# Nanobody mutations at a helical site on 4a-hydroxytetrahydrobiopterin dehydratase

Target, the dehydratase from Paracoccus: MTTPDQPGGLLSEAQVQARLDGLDGWGPSADGKAIARRFNVKGYARAVELANLAAWLGNQLNHHADIRFGWGYCEVSFTSHDAGGLTERDLDGARRLNRVLAEAGTRDA

Starting nanobody (VHH): QVQLQESGGGLVQAGGSLRLSCAASGTTLSVNVVGWYRQAPGKERELVASILGGLLIDYADSVKGRFTISRDNAKNTVYLQMNSLKPEDTAVYYCAVEQYSPSRGGRLQTYWGQGTQVTVSS

In silico complex, binder last:
């Protein structure tokens, strides 16, 4: 396998699952057309913080998640509406969010 | 309603230090992405540093190791400590806050301060 699917190309279920196996916390939606991660956090301020991070990241990538949050949670969901399902951009968004969160866990607060 | 006030700019010799402050009203900086940007004459505005709690701290390559972004949540203030200043750091420095709006498709809104001049003489 020389390359993954081209950016903007619809991924098969098998391709999505292979990428999700290395992607902590992310899973497919019920219809398989999105991937999402739900963060359980303490209170509202932490949920707002995560929502702002995800939105900021979407601007950096020019590929935006749907974000839901409330007291104690934030859920980030990627899909590619123009493709009608999941593309590499969705997996890249999830991967980069996980990378930022892992790096924050190693920083002094 | 969101208001950002930068302070701490001025004239300094090369090798010197300055600390910029960005105080906010109408928003809570600690839960939003806050960035320091700079714009030198004839150049585009560029990101220098950004912070979101302990989740995001990032620097432009040109300032890594010399500049430090930090915050004081009790004062709703974000700082930029600038050490080992060089003439090429001369610019107007702006504070910006980026807030996610969940209504009507979820928009990221950016609010800017008026800027503070930093001049580094050789």
């Amino acid at each position: 396998m020389t390359t993954p699917d081209q950016p903007g190309g619809l991924l098969s279920e098998a391709q999505v699952q292979a990428r999700l196996d290395g992607l902590d916390g992310w899973g497919p939606s019920a219809d398989g057309k999105a991937i999402a991660r739900r963060f359980n956090v303490k209170g509202y301020a932490r949920a707002v913080e995560l929502a702002n991070l995800a939105a900021w990241l979407g601007n950096q990538l020019n590929h935006h998640a749907d974000i839901r949050f409330g007291w104690g949670y934030c859920e980030v969901s990627f899909t590619s509406h123009d493709a009608g399902g999941l593309t590499e951009r969705d997996l890249d968004g999830a991967r980069r969010l996980n990378r930022v969160l892992a790096e924050a866990g190693t920083r002094d607060a | 309603q969101v208001q950002l006030q930068e302070s701490g700019g001025g004239l300094v010799q090369a090798g010197g230090s300055l600390r910029l402050s960005c105080a906010a009203s109408g928003t809570t900086l600690s839960v939003n992405v806050v960035g320091w940007y700079r714009q030198a004459p004839g150049k585009e505005r560029e990101l220098v540093a950004s912070i979101l709690g302990g989740l995001l701290i990032d620097y432009a390559d040109s300032v890594k190791g010399r500049f430090t972004i930090s915050r004081d949540n009790a004062k709703n203030t974000v700082y930029l400590q600038m050490n080992s200043l060089k003439p090429e750091d001369t610019a107007v420095y702006y504070c910006a806050v980026e807030q996610y709006s969940p209504s009507r498709g979820g928009r990221l809104q950016t609010y800017w301060g008026q800027g503070t001049q930093v001049t580094v003489s050789s």

Residues are numbered sequentially along each chain, not by an antibody scheme. The site centres on the helical stretch from target A45 to N59, with strand residues I67 and F69 alongside. Target N52 forms hydrogen bonds with the binder's CDR1 and CDR3 loops, while target L53 and W56 offer hydrophobic surface to CDR2.

All structures and binding outcomes here are computational predictions, with nothing measured. Each design is built on the current lead, initially the starting nanobody, and compared with it.

## Design 1: Q109E

Binder Q109, in CDR3, has no steady contact with the target. With glutamate here, computed binding goes down sharply. No reliable pose emerges, and the contacts do not explain why adding a negative charge costs so much.

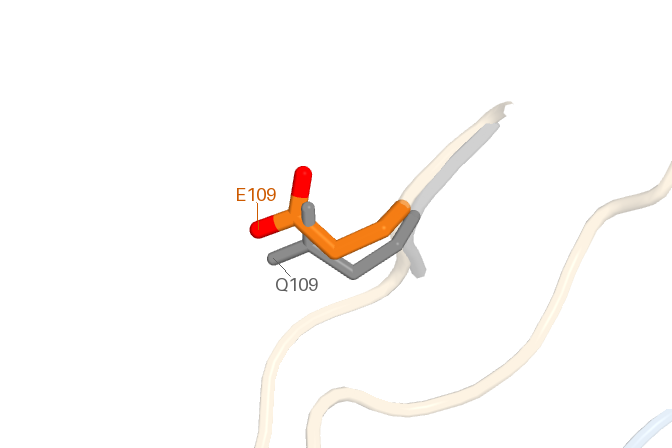
Q109E laid onto the earlier pose, with the old side chain gray and the new one orange; target residues, blue in close-ups, are too distant to be drawn. These views use one predicted model apiece and draw its polar contacts as dashes; the text goes by what most predictions agree on, which may be fewer bonds.

## Design 2: E98G and S103E

In CDR3, binder E98 grazes target N52 and W56, while S103 has no lasting partner. The double mutant is expected to be a weaker binder. It cannot be placed with confidence, and the effects of removing one acid and adding another cannot be separated.

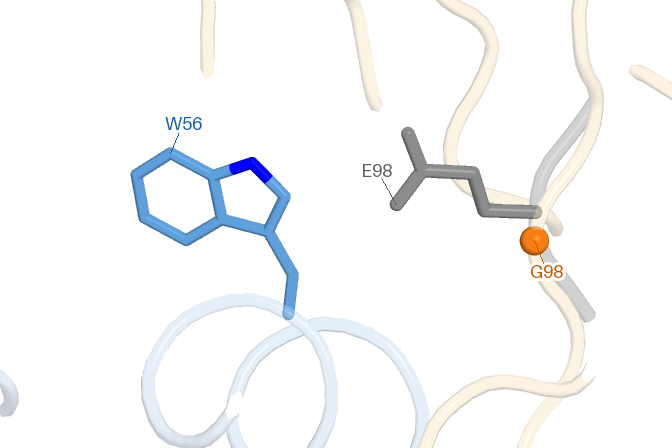
Binder E98G beside target W56.

## Design 3: I57W and Y100L

Binder I57, in CDR2, makes a backbone hydrogen bond to target R107. Binder Y100, in CDR3, lies against target A51, N52, A55, I67 and F69, with a backbone hydrogen bond to N52. Computed binding falls steeply, leaving no dependable pose. Leucine may fail to cover the surface the aromatic ring occupies, though the bulky tryptophan could also be responsible.

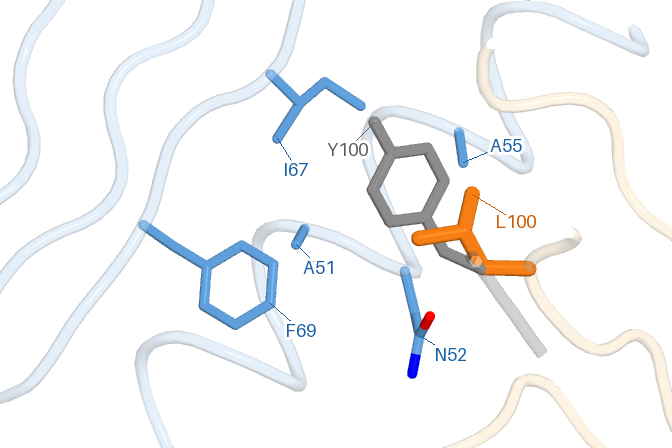
Binder Y100L among target A51, N52, A55, I67 and F69.

## Design 4: D58I

Binder D58, in CDR2, makes no persistent contact with the target. When this small acid becomes a branched hydrophobic residue, computed binding goes down. The pose is uncertain and the contacts offer no explanation. The starting nanobody remains the current lead.

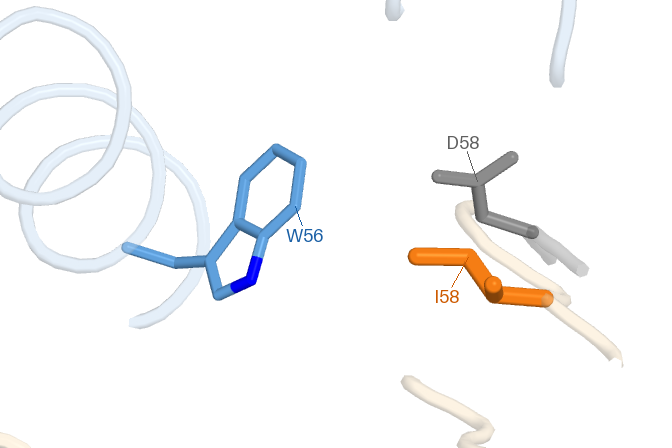
Binder D58I beside target W56.

## Design 5: L52N and P102L

Binder L52, in CDR2, rests on target E49 and L53, and P102, in CDR3, meets target F69. This design is expected to be a much weaker binder, and its placement is unresolved. Asparagine may give up hydrophobic packing, or losing proline may loosen CDR3.

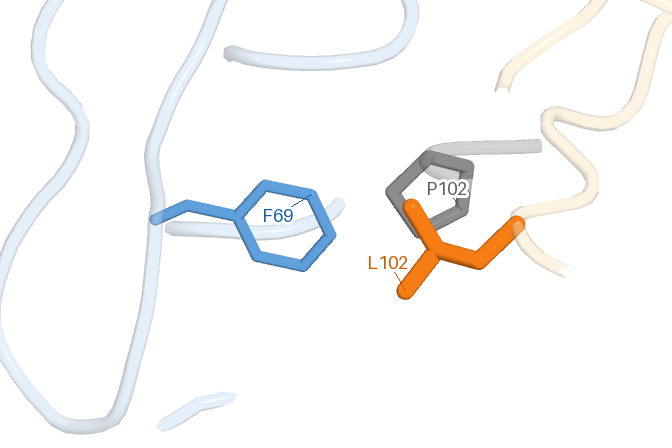
Binder P102L laid onto the earlier pose, next to target F69.

## Design 6: G54D and D58I

Both mutations lie in CDR2, where binder G54 only brushes target E49 and A104, and D58 has no steady partner. Computed binding goes up, and this design becomes the current lead.

Binder D54 forms a salt bridge with target R46, despite the like charge of target E49 nearby, and I58 packs against target W56. Binder L52 also gains target N52 and binder L55 gains target R46, while binder L108 loses target N59. Since D58I alone lowers computed binding, G54D appears to make the difference, plausibly by anchoring the loop through its salt bridge. Whether I58 helps once D54 is present is untested.

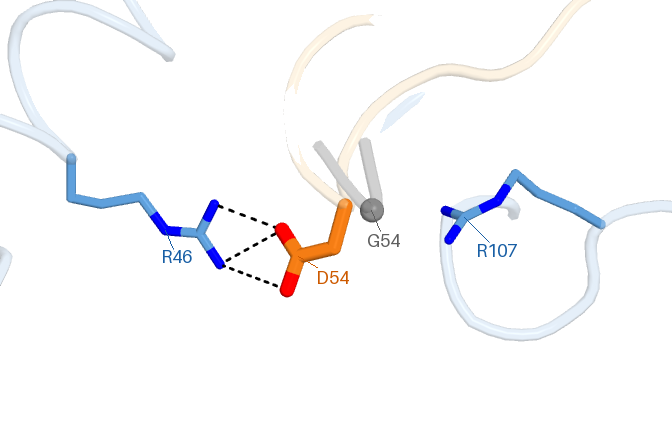
Binder G54D with target R46 and R107.

## Design 7: Y100R

In the current lead, binder Y100 contacts target N52, A55, I67 and F69 and keeps its backbone hydrogen bond to N52. The arginine variant is expected to be a far weaker binder. No convincing pose is found, perhaps because a flexible, charged side chain is a poor substitute for a ring on this largely nonpolar patch.

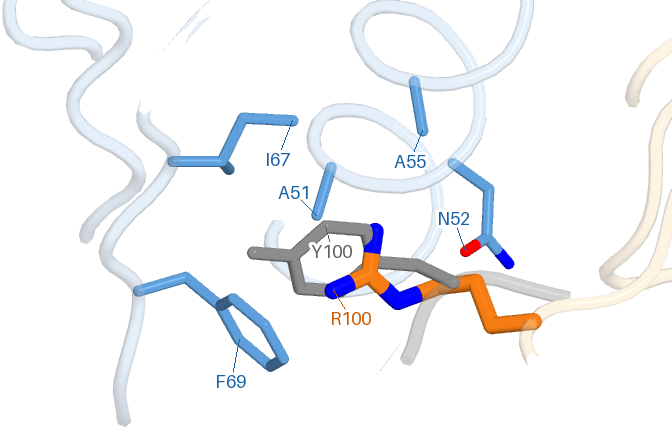
Binder Y100R among target A51, N52, A55, I67 and F69.

## Design 8: L56G

Binder L56, in CDR2, sits against target L53 and W56. Removing its side chain sends computed binding far down, with no trustworthy pose. Glycine probably both empties a hydrophobic contact and makes the loop more flexible.

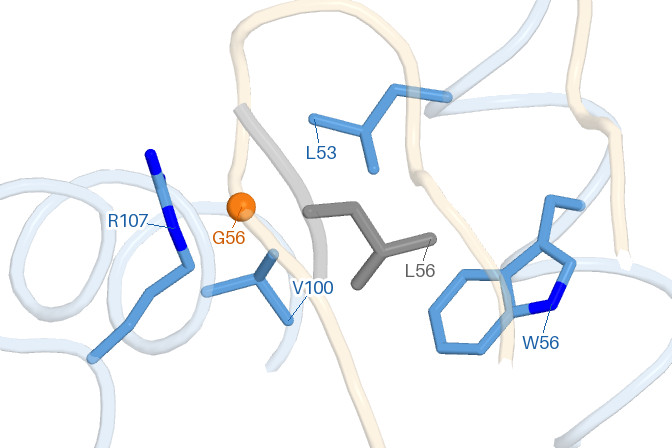
Binder L56G laid onto the earlier pose, with target L53, W56, V100 and R107.

## Design 9: G106Q and R107P

In CDR3, binder G106 skims target A55, H64, A65 and I67, and the binder's own R107 has no stable contact. Computed binding is essentially unchanged, so neither mutation is carried forward. Binder Q106 finds no steady partner, while P107 rests on target H64. These peripheral contacts may matter little, or the two changes may offset each other.

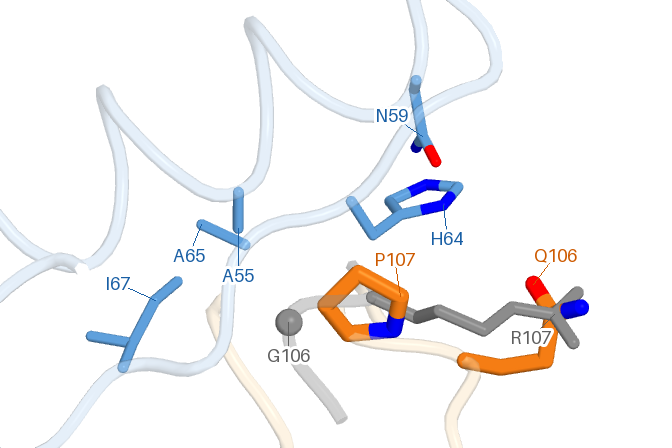
Binder R107P and G106Q with target A55, N59, H64, A65 and I67.

## Design 10: L55M and Y100H

Binder L55, in CDR2, touches target R46, E49 and L53, while Y100 spans target N52, A55, I67 and F69. Computed binding drops by a wide margin, and the complex is poorly defined. Histidine offers a smaller, more polar ring, and methionine is more flexible than leucine, so either could weaken the packing.

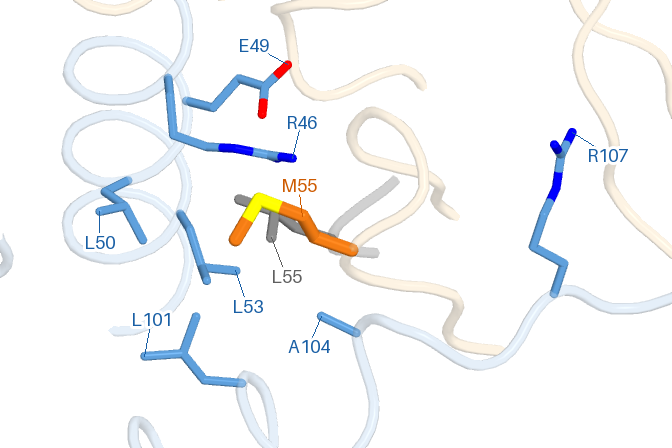
Binder L55M among target R46, E49, L50, L53, L101, A104 and R107.

## Design 11: L52Y and D54T

Binder L52 lies on target N52 and L53, and D54 pairs with target R46. The result is expected to be a much weaker binder, with no reliable placement. Threonine lacks the charge for a salt bridge, and tyrosine may be too large to fit against the helix; their shares of the loss are unknown.

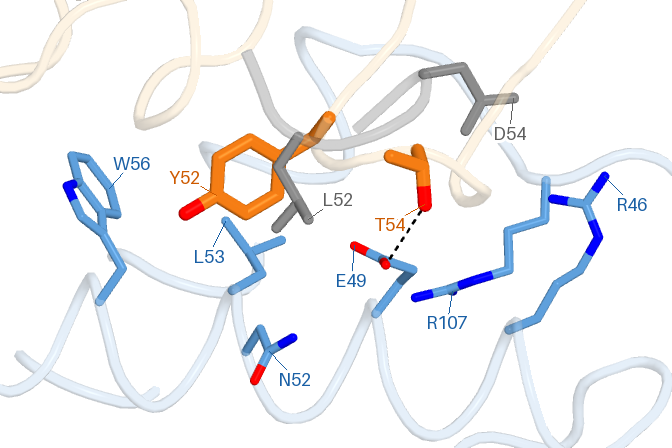
Binder L52Y and D54T with target R46, E49, N52, L53, W56 and R107.

## Design 12: V33A

Binder V33, in CDR1, packs against target W56. Shortening it to alanine brings computed binding down sharply.

Binder A33 hardly reaches that tryptophan, and CDR2 contacts shift. Binder L52 picks up target W56, D54 gains a backbone hydrogen bond to target E49, and L55 trades target R46 for target L101. These additions apparently cannot replace valine's close hydrophobic fit against the indole ring.

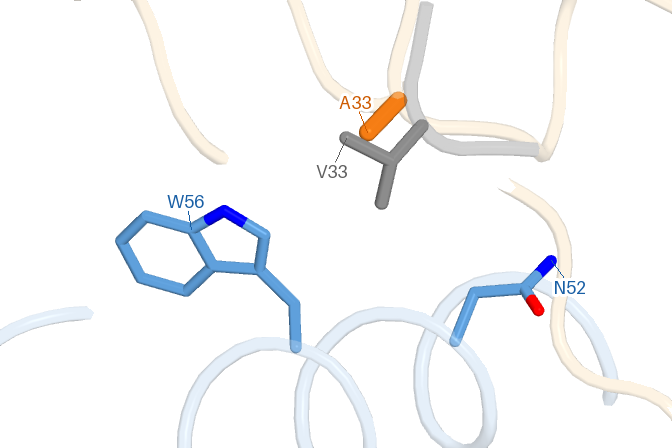
Binder V33A beside target N52 and W56.

## Design 13: G106A and L108F

Binder G106 lightly touches target A55, H64, A65 and I67, while L108, also in CDR3, rests on target A55 and W56. Computed binding goes down steeply.

Binder A106 has no lasting contact, F108 keeps target A55 but loses W56, and binder V31 loses target A45. The rigid phenyl ring may fit beside the tryptophan less well than leucine does, although alanine could also disturb a loop shape that glycine allows.

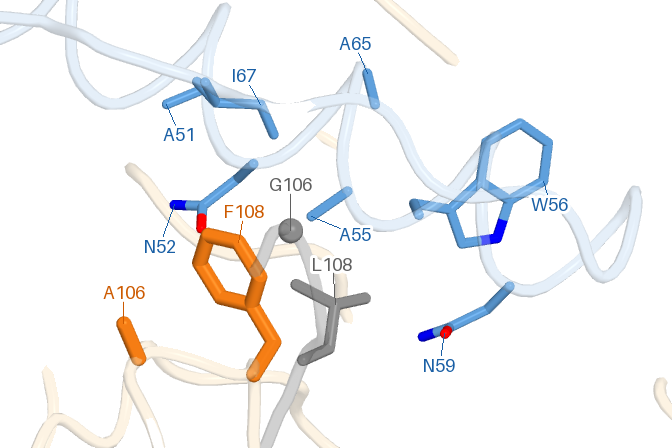
Binder L108F and G106A with target A51, N52, A55, W56, N59, A65 and I67.

## Design 14: L52I and D54Y

These mutations replace binder L52, which contacts target N52 and L53, and binder D54, the partner of target R46. The design is expected to be a far weaker binder and has no well-defined pose. Loss of the salt bridge is a plausible cause shared with design 11, but both also alter binder L52, where isoleucine's branching near the backbone may fit poorly.

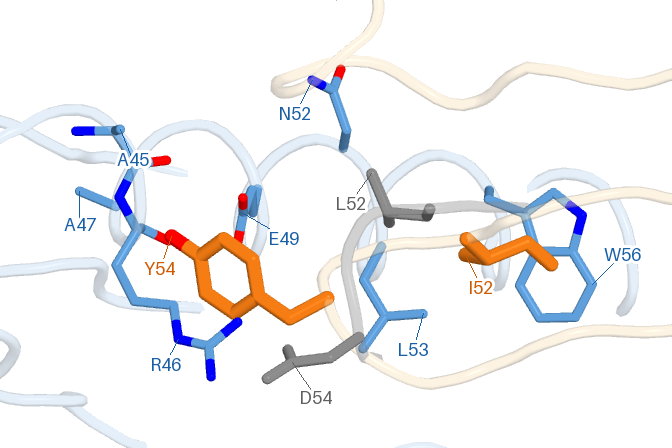
Binder D54Y and L52I laid onto the earlier pose, with target A45, R46, A47, E49, N52, L53 and W56.

## Design 15: V31Y and L56V

Binder V31, in CDR1, nestles against target A45, V48 and E49 and makes a backbone hydrogen bond to target N52. Binder L56 covers target L53 and W56. Computed binding falls heavily, and the pose is unresolved. Tyrosine may crowd the helix, valine may fall short of the surface leucine reaches, or both.

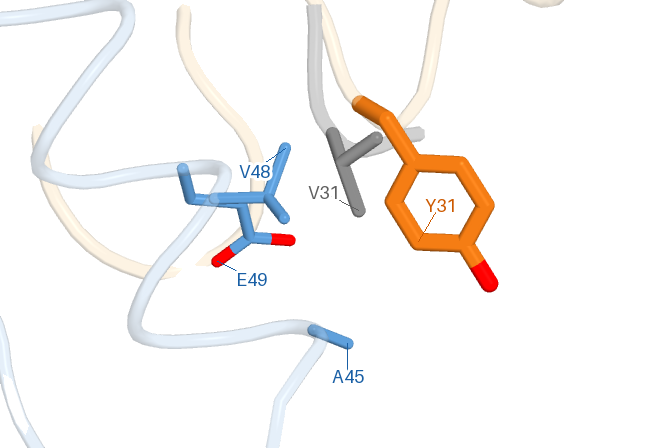
Binder V31Y beside target A45, V48 and E49.

## Design 16: L55V

Binder L55 lies across target R46, E49 and L53. With valine here, the design is expected to be a much weaker binder and cannot be reliably positioned. Both residues are hydrophobic, which suggests that leucine's length and shape matter.

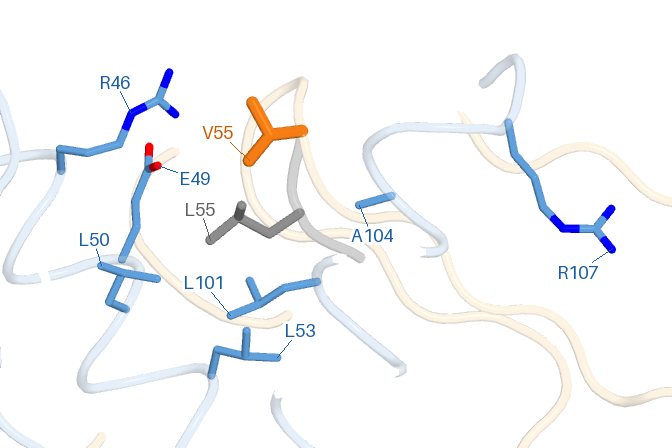
Binder L55V among target R46, E49, L50, L53, L101, A104 and R107.

## Design 17: E98G

In the current lead, binder E98 makes only glancing contact with target N52 and N59. With glycine, computed binding goes up, and the mutation is kept.

Binder G98 merely grazes target N52, so its own contacts do not explain the gain. Removing a charged side chain with no salt bridge to the target may let CDR3 settle more favorably. The loss in design 2, which includes the same mutation, could reflect S103E or the absence of G54D and D58I.

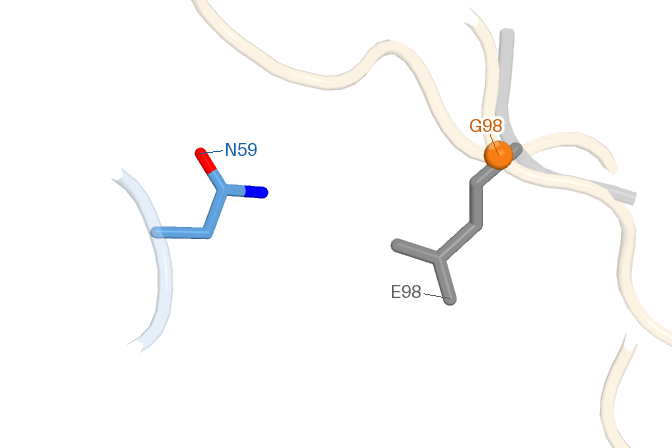
Binder E98G beside target N59.

## The final design: G54D, D58I and E98G

Design 17 is the best overall: QVQLQESGGGLVQAGGSLRLSCAASGTTLSVNVVGWYRQAPGKERELVASILGDLLIIYADSVKGRFTISRDNAKNTVYLQMNSLKPEDTAVYYCAVGQYSPSRGGRLQTYWGQGTQVTVSS

It is expected to be a far stronger binder than the starting nanobody, and its interface is predicted with moderate confidence. Binder D54 retains its salt bridge and I58 its contact with target W56. Binder L55 now also reaches target L50 and makes a backbone hydrogen bond to target R107. In CDR3, Y100 hydrogen-bonds to the backbone of target I67, and L108 makes a backbone hydrogen bond to target N59.

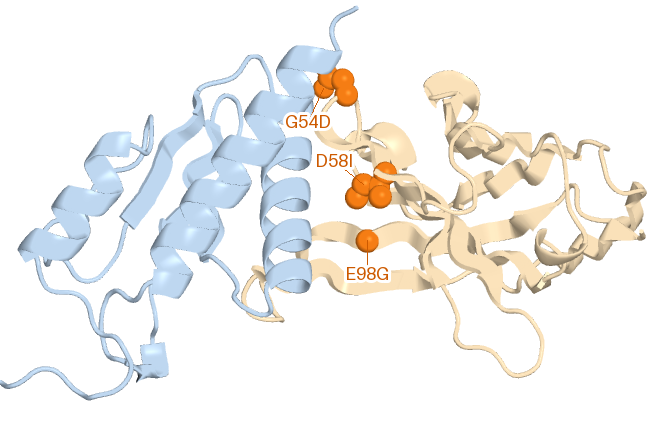
The final complex, with the target pale blue, the binder pale orange and side chains that differ from the start as orange spheres.

## What this target wants from a binder

The predictions favor closely fitted aliphatic side chains around target L53 and W56. Single mutations support valine at binder position 33 and leucine at 55 and 56, where the smaller replacements tried are very costly. Binder V31, L52 and L108 also line the helix, though they are tested only in pairs of mutations. Tyrosine is favored at binder position 100, bridging to target I67 and F69 and joining binder V31 and N32 in hydrogen bonding to target N52.

Around this core, the predictions favor aspartate at binder position 54, facing target R46, together with isoleucine at 58 and, in that setting, glycine at 98. They disfavor trimming the hydrophobic contacts, placing arginine at binder position 100, and introducing D58I alone or Q109E. Those last two show that a position with no steady target contact is not necessarily free to change.